# Side-chain mutations in a minibinder against a sigma-70 region 2 domain

The target is the RNA polymerase sigma-70 region 2 domain-containing protein of *Segetibacter aerophilus*.

Target sequence: MTKSKIMRSSVEEDLLKVLLNNPSDGITELYDVYASVIYGSILKTVNDTDKASDILLEVFKEFIARVKAAQIGEETIFFCLYKIAQRIK

Starting binder sequence: MSRKELLDEAEDILADFYDQSPNPSPETEKRLIKLLEEIIKTSDNDELKRAARQALSALEKNDKEAILEELSEVMEKVIIAANQ

Here is the predicted structure of the unmutated complex.
Amino acid sequence: MTKSKIMRSSVEEDLLKVLLNNPSDGITELYDVYASVIYGSILKTVNDTDKASDILLEVFKEFIARVKAAQIGEETIFFCLYKIAQRIK
Amino acid sequence: MSRKELLDEAEDILADFYDQSPNPSPETEKRLIKLLEEIIKTSDNDELKRAARQALSALEKNDKEAILEELSEVMEKVIIAANQ
């Protein structure tokens, strides 16, 4: 496993703290920041807006579960979400 | 280039690059290099420019694992910038 990136930015760490301390606000911010980018990636492969929306929801549910379980690594939030999407597609 | 335009272009190119990894097409690599060079030339965000230079360095070295990690940093900084 490669170690070229060590730490998330303070913006990312703050979002993760909000997610844990105020889930409703954290989930809203997570969606506002990342949903369009991840949805676009899913849609390129799936080419079905309803399926892409369902997969997007599943990606975010899995990410949130990993954050709550302290099972996310040192990767950026984008890359974490992207890898989950790749696994589900 | 505006922050929104940069996000739209990066989203398209990076999605293709990540989907084709570890063996992205030469055309996708060309588009990525052009994007990274545009960021370096036009962005006023020093952290984003540094991440773009590091990603170009990883591409030149053909370090496939480092490329993905450096690009995730570029993408993250573009996402954050577009949401300010």

All structures and effects described here come from computational prediction, and none was measured.

## 1. E76Q

E76Q is predicted to destabilize the complex relative to the starting design, the initial template. Glu76, in binder helix 4, lies against target Glu12 and Thr76 and hydrogen-bonds to Tyr34 and the Phe78 backbone. Glutamine removes the like-charge pairing with Glu12, yet the variant cannot be placed reliably. The carboxylate's strength as a hydrogen-bond acceptor may outweigh that repulsion.

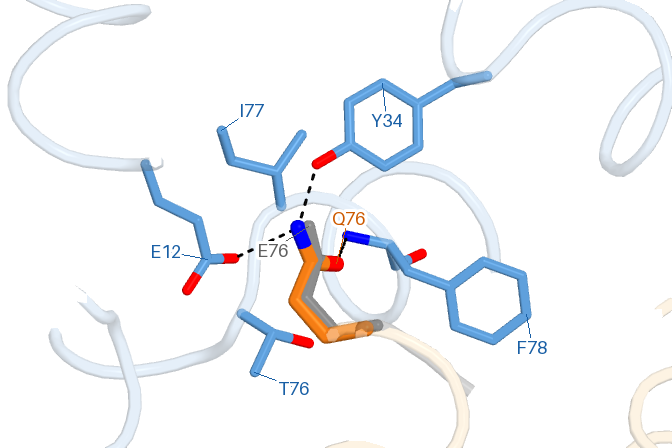
E76Q, with the old side chain gray, the new one orange, and target Glu12, Tyr34, Thr76, Ile77 and Phe78 blue. Only one of the repeated predictions is pictured each time, with dashes for its possible hydrogen bonds; the text follows the consensus of the predictions, so the two can differ.

## 2. L7Q, Y18S, E73T

Together, L7Q, Y18S and E73T destabilize the predicted complex. In the template, Leu7 and Tyr18 of helix 1 meet target Val37 and Tyr82, respectively, while Glu73 rests on target Lys5. The variant's position is uncertain. Lost hydrophobic surface is a plausible cause, although the mutations cannot be separated.

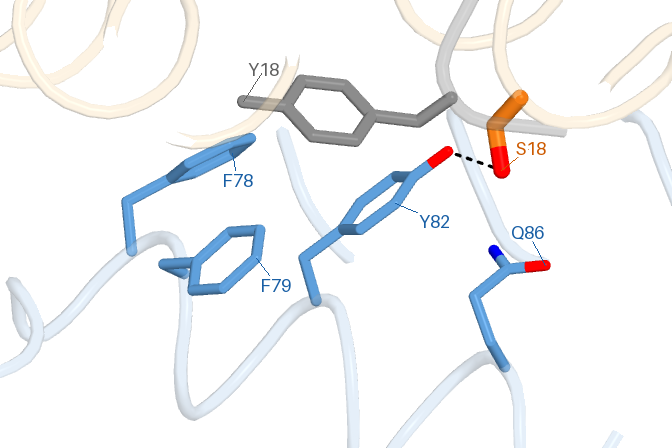
Y18S near target Phe78, Phe79, Tyr82 and Gln86.

## 3. S72M

Destabilization is predicted for S72M. Ser72 of helix 4 sits against target Phe79, and with methionine no dependable binding mode emerges. Methionine ordinarily suits an aromatic neighbor, so the space may simply be too shallow for it.

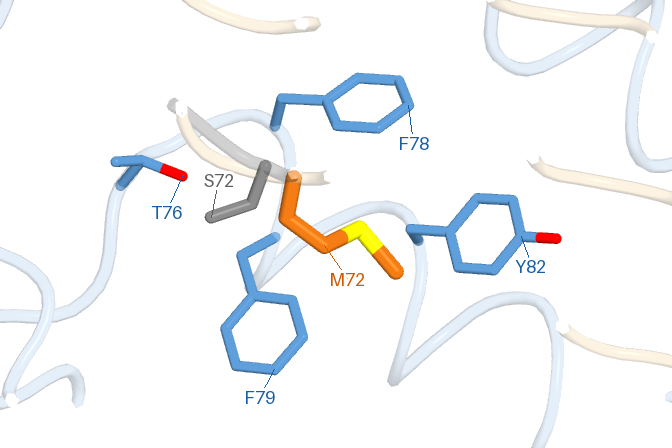
S72M beside target Thr76, Phe78, Phe79 and Tyr82.

## 4. D12E, E70N, E73R

The combination of D12E, E70N and E73R is expected to destabilize the complex. Binder Asp12 forms a salt bridge with target Lys44, Glu70 grazes target Ser4 and Lys5, and Glu73 also meets Lys5. The variant's placement is unresolved. A longer acid could distort the bridge, or the loss of negative charge near Lys5 could be responsible.

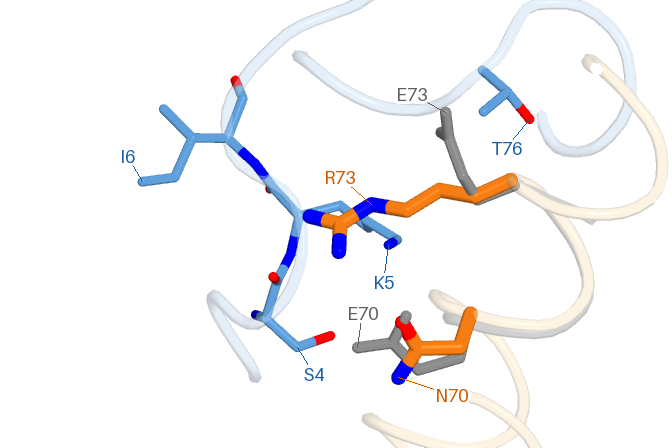
E73R and E70N superposed on the template's pose, near target Ser4, Lys5 and Ile6.

## 5. A15I

A15I is predicted to destabilize the complex. Ala15 of helix 1 only brushes target Tyr82, but enlarging it leaves the binder without a well-defined orientation. The bulky, β-branched isoleucine may hold the helix away from the target.

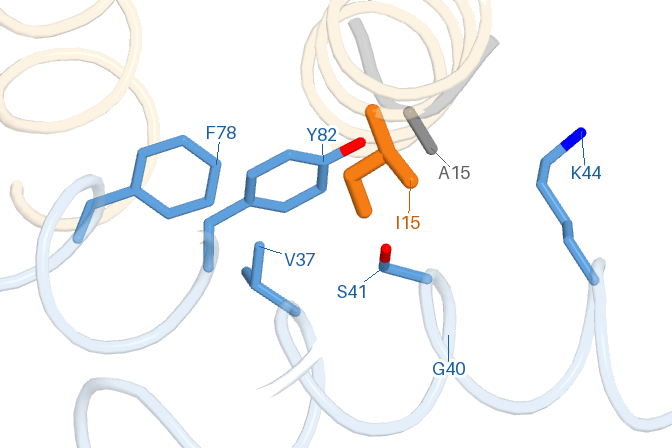
A15I overlaid on the template's pose, with target Ser41, Lys44 and Tyr82.

## 6. D12Q, A15S, I79W

With D12Q, A15S and I79W, the modelled complex is destabilized. Gln12 cannot keep the salt bridge to target Lys44, and Ser15 adds polarity near target Tyr82. Tryptophan replaces binder Ile79, which nestles among target Val33, Tyr34, Val37 and Phe78. No arrangement is well supported, and either crowding or the lost bridge could account for this.

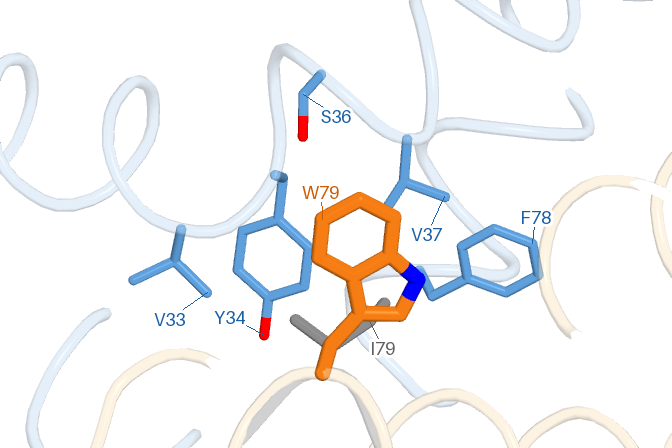
I79W mapped onto the template's pose, among target Val33, Tyr34, Val37 and Phe78.

## 7. E11D, A15V, E73R

E11D, A15V and E73R jointly destabilize the computed complex, leaving its geometry in doubt. Binder Glu11, which skims target Val37, is shortened, and Arg73 brings positive charge toward target Lys5. Val15 repeats the β-branching of A15I near target Tyr82, although its own contribution is unknown.

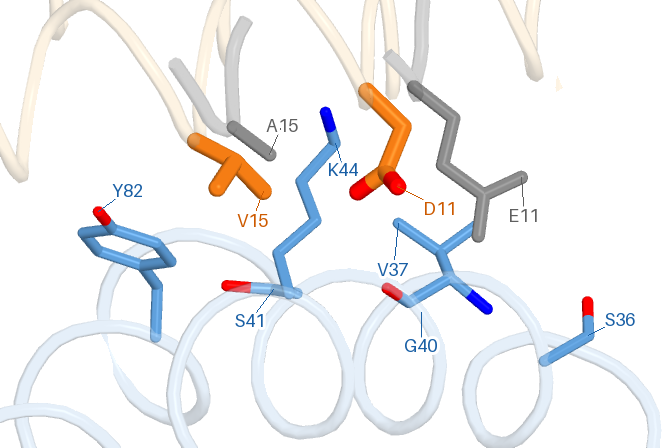
E11D and A15V on the template's pose, facing target Val37, Ser41, Lys44 and Tyr82.

## 8. E69P

The prediction for E69P is a destabilized complex. Glu69 has only marginal contact with target Lys5, so the variant's uncertain placement more likely reflects the backbone. Proline lacks an amide hydrogen and could kink helix 4, which carries much of the interface.

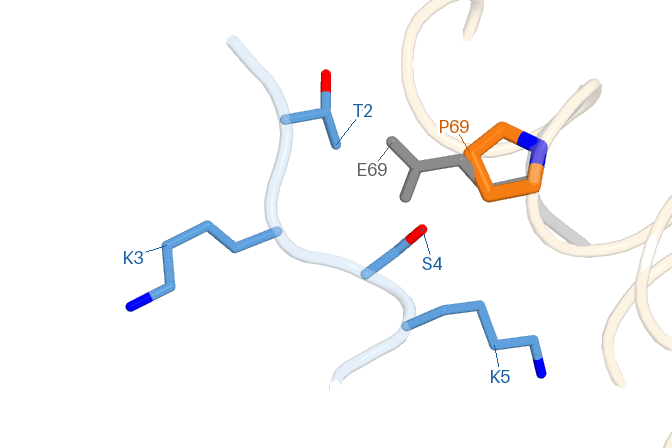
E69P superposed on the template's pose, near target Lys3, Ser4 and Lys5.

## 9. E76K

E76K is predicted to destabilize the complex. Lysine could in principle pair with target Glu12, but its side chain cannot accept hydrogen bonds from target Tyr34 or the Phe78 backbone. As with glutamine, no trustworthy orientation results, which suggests that this site favors the carboxylate.

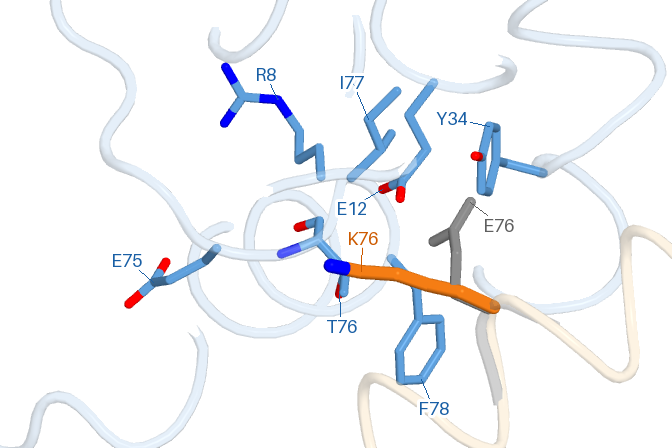
E76K overlaid on the template's pose, with target Glu12, Tyr34, Thr76 and Phe78.

## 10. D19K, E73W, I80M

D19K, E73W and I80M leave predicted stability essentially unchanged, and the template is retained. Trp73 exchanges target Lys5 for Ile6, Met7, Arg8 and Thr76, while Met80 shifts from target Val11 to Tyr34. Lys19 gives up a faint contact with target Gln86. Elsewhere, binder Gln54 reaches target Ile6 and binder Ile79 loses target Val33. These gains and losses may cancel.

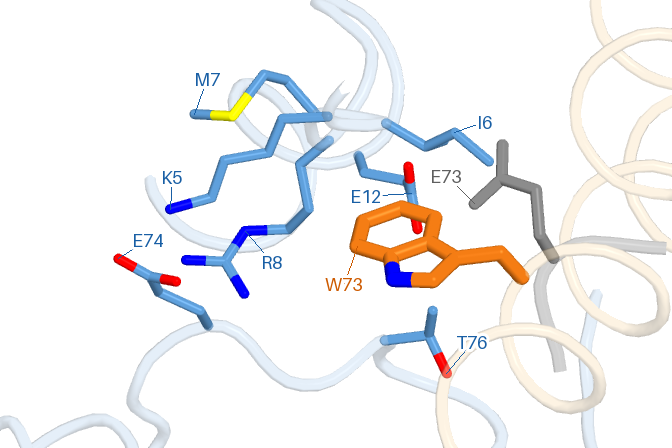
E73W alongside target Lys5, Ile6, Met7, Arg8 and Thr76.

## 11. E70F

E70F destabilizes the complex in the prediction. Binder Glu70 lies at the edge of the interface, just within reach of target Ser4 and Lys5. The variant has no reliable placement, and such slight contacts do not explain why.

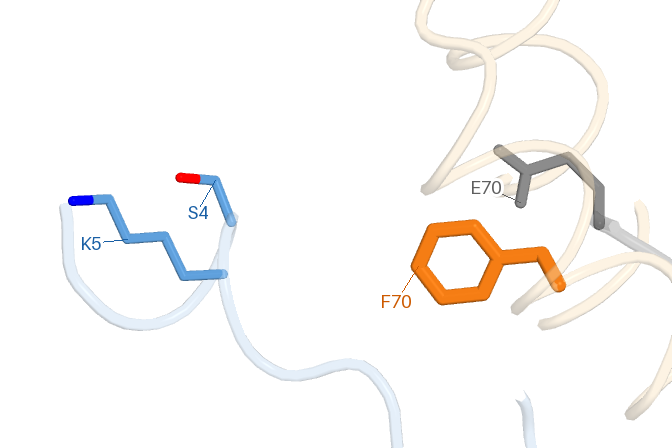
E70F near target Ser4 and Lys5.

## 12. Y18P

Y18P is expected to destabilize the complex. It removes the ring that lies against target Tyr82 and places proline in helix 1. Either lost aromatic contact or a distorted helix could explain the poorly defined binding mode.

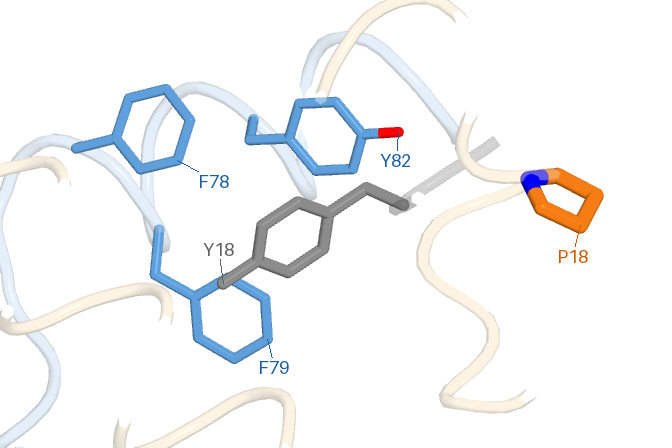
Y18P mapped onto the template's pose, opposite target Phe78, Phe79 and Tyr82.

## 13. S72A

S72A is predicted to stabilize the complex, and this variant becomes the template. Ala72 keeps the contact with target Phe79, and binder Glu76 gains a hydrogen bond to the target Ile77 backbone. Alanine favors helices and presents no hydroxyl to the ring. Together with S72M, this suggests a site suited to a small, nonpolar side chain.

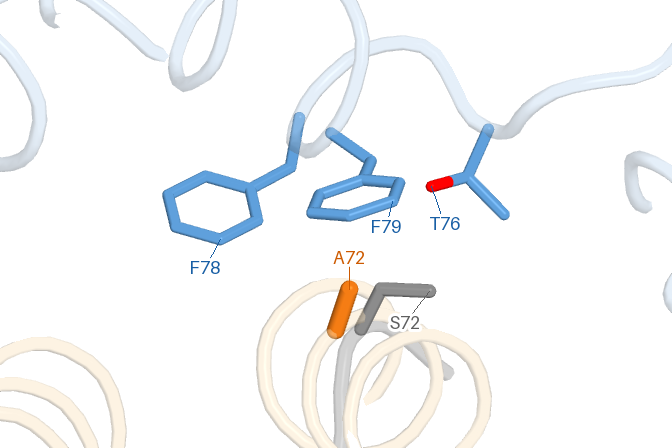
S72A beside target Thr76, Phe78 and Phe79.

## 14. L14S, L68N, E70L

L14S, L68N and E70L are predicted to destabilize the complex severely. In the new template, Leu14 lies against target Phe78 and Tyr82, Leu68 grazes target Phe79, and Glu70 meets target Ile6. The variant cannot be positioned with confidence. Replacing both leucines with polar residues probably deprives the target's rings of hydrophobic partners, although no mutation is isolated.

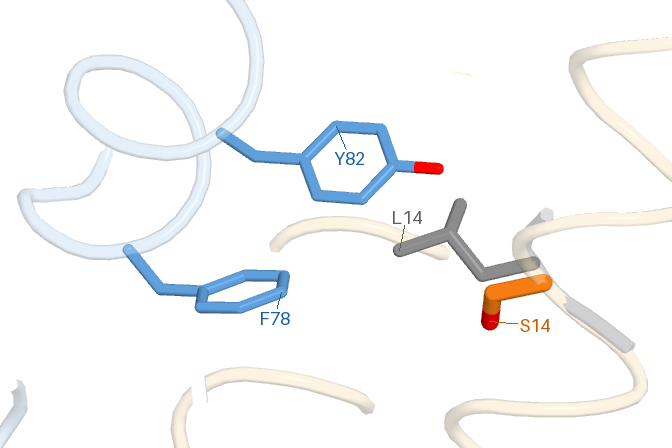
L14S on the template's pose, facing target Phe78 and Tyr82.

## 15. L14I, E69I, N83D

For L14I, E69I and N83D, the prediction is strong destabilization, with no clear binding mode. Isoleucine reshapes the side chain facing target Phe78 and Tyr82, and also replaces Glu69, which skims target Ile6 and Phe79. Binder Asn83 rests on target Val33, so aspartate there might be repelled by neighboring Asp32. Any of these could contribute.

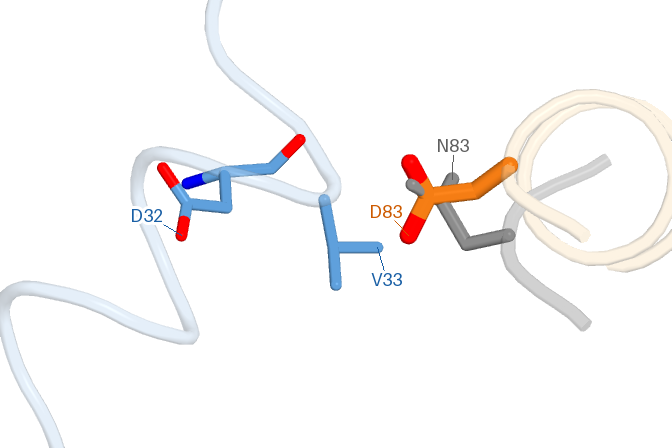
N83D superposed on the template's pose, near target Asp32 and Val33.

## 16. L14F

L14F is predicted to stabilize the complex greatly and is carried into the template. Phe14 retains leucine's contacts with target Phe78 and Tyr82 and extends to Phe79. Its broad ring appears to fill this aromatic cluster more completely. The gain comes even though binder Glu11 loses contact with target Ser41 and binder Glu73 approaches the like charge of target Glu12.

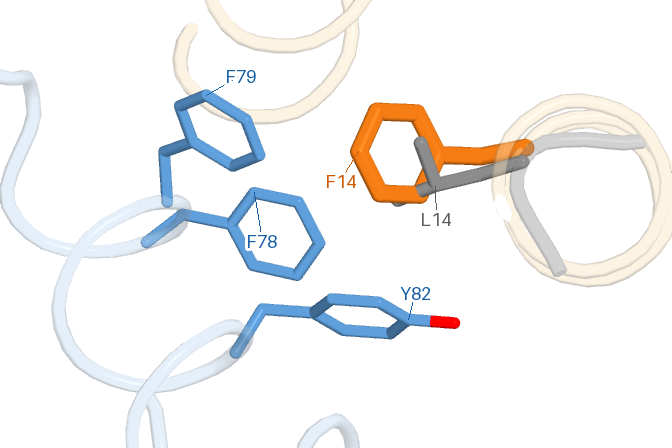
L14F among target Phe78, Phe79 and Tyr82.

## 17. Y18D

Y18D destabilizes the modelled complex. Tyr18 now spans target Phe79, Tyr82 and Gln86, whereas Asp18 reaches only Tyr82, to which it hydrogen-bonds. Binder Leu68 also loses target Phe79, while binder Glu73 is no longer close to target Glu12. The new bond and reduced repulsion apparently cannot replace the ring's broad contact.

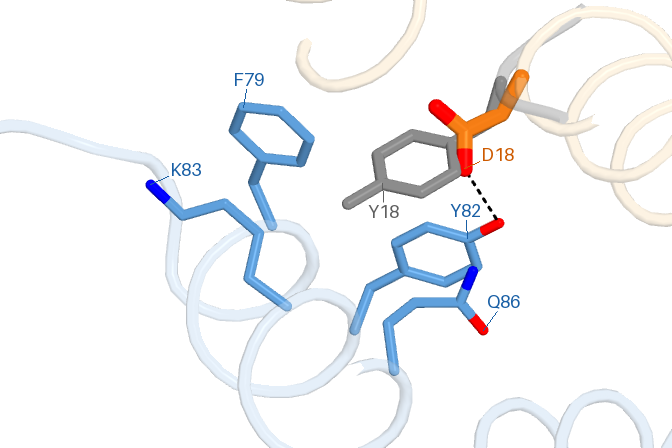
Y18D near target Phe79, Tyr82, Lys83 and Gln86.

## 18. R3Y, E11L, I80L

R3Y, E11L and I80L are together predicted to stabilize the complex, and all are kept. Binder Glu11 forms a salt bridge with target Lys44 in the template, and leucine trades this for packing against Val37, Ser41 and Lys44. Leu80 preserves the contact with target Val11, and binder position 3 has no persistent contact before or after. Binder Asn83 loses a hydrogen bond to the target Val33 backbone. Leu11 is the likeliest source of the gain, but it is not tested alone.

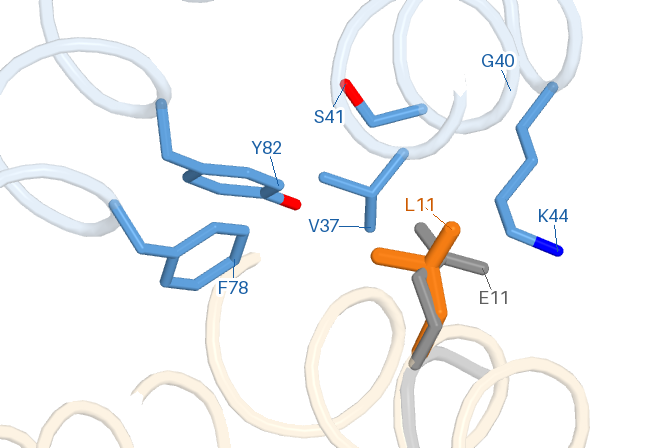
E11L facing target Val37, Gly40, Ser41 and Lys44.

## The final design and the target's preferences

The best design carries R3Y, E11L, L14F, S72A and I80L. Its interface is confidently modelled, and the complex is predicted to be far more stable than at the start.

Final binder sequence: MSYKELLDEALDIFADFYDQSPNPSPETEKRLIKLLEEIIKTSDNDELKRAARQALSALEKNDKEAILEELAEVMEKVILAANQ

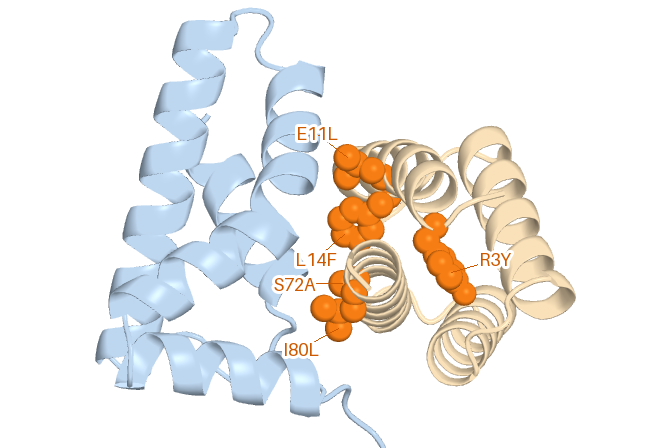
The final complex, with the target pale blue, the binder pale orange and the side chains that differ from the start as orange spheres.

The predictions favor a largely hydrophobic face on binder helices 1 and 4. The target's Phe78, Phe79 and Tyr82 are best met by aromatic rings at binder positions 14 and 18 and by small, nonpolar Ala72, with Leu68 and Met75 alongside. Aliphatic side chains at binder positions 7, 11, 79 and 80 cover target Val11, Tyr34, Val37 and Ser41, although these positions are varied only in combination.

Among polar residues, binder Glu76 is favored for its hydrogen bonds to target Tyr34 and the Ile77 and Phe78 backbone, despite nearby Glu12. Binder Asp12 retains its salt bridge with target Lys44, on less direct evidence.

The predictions disfavor added bulk at binder positions 15 and 72, glutamine or lysine at 76, phenylalanine at 70, loss of the ring at 18, and proline within either contact helix.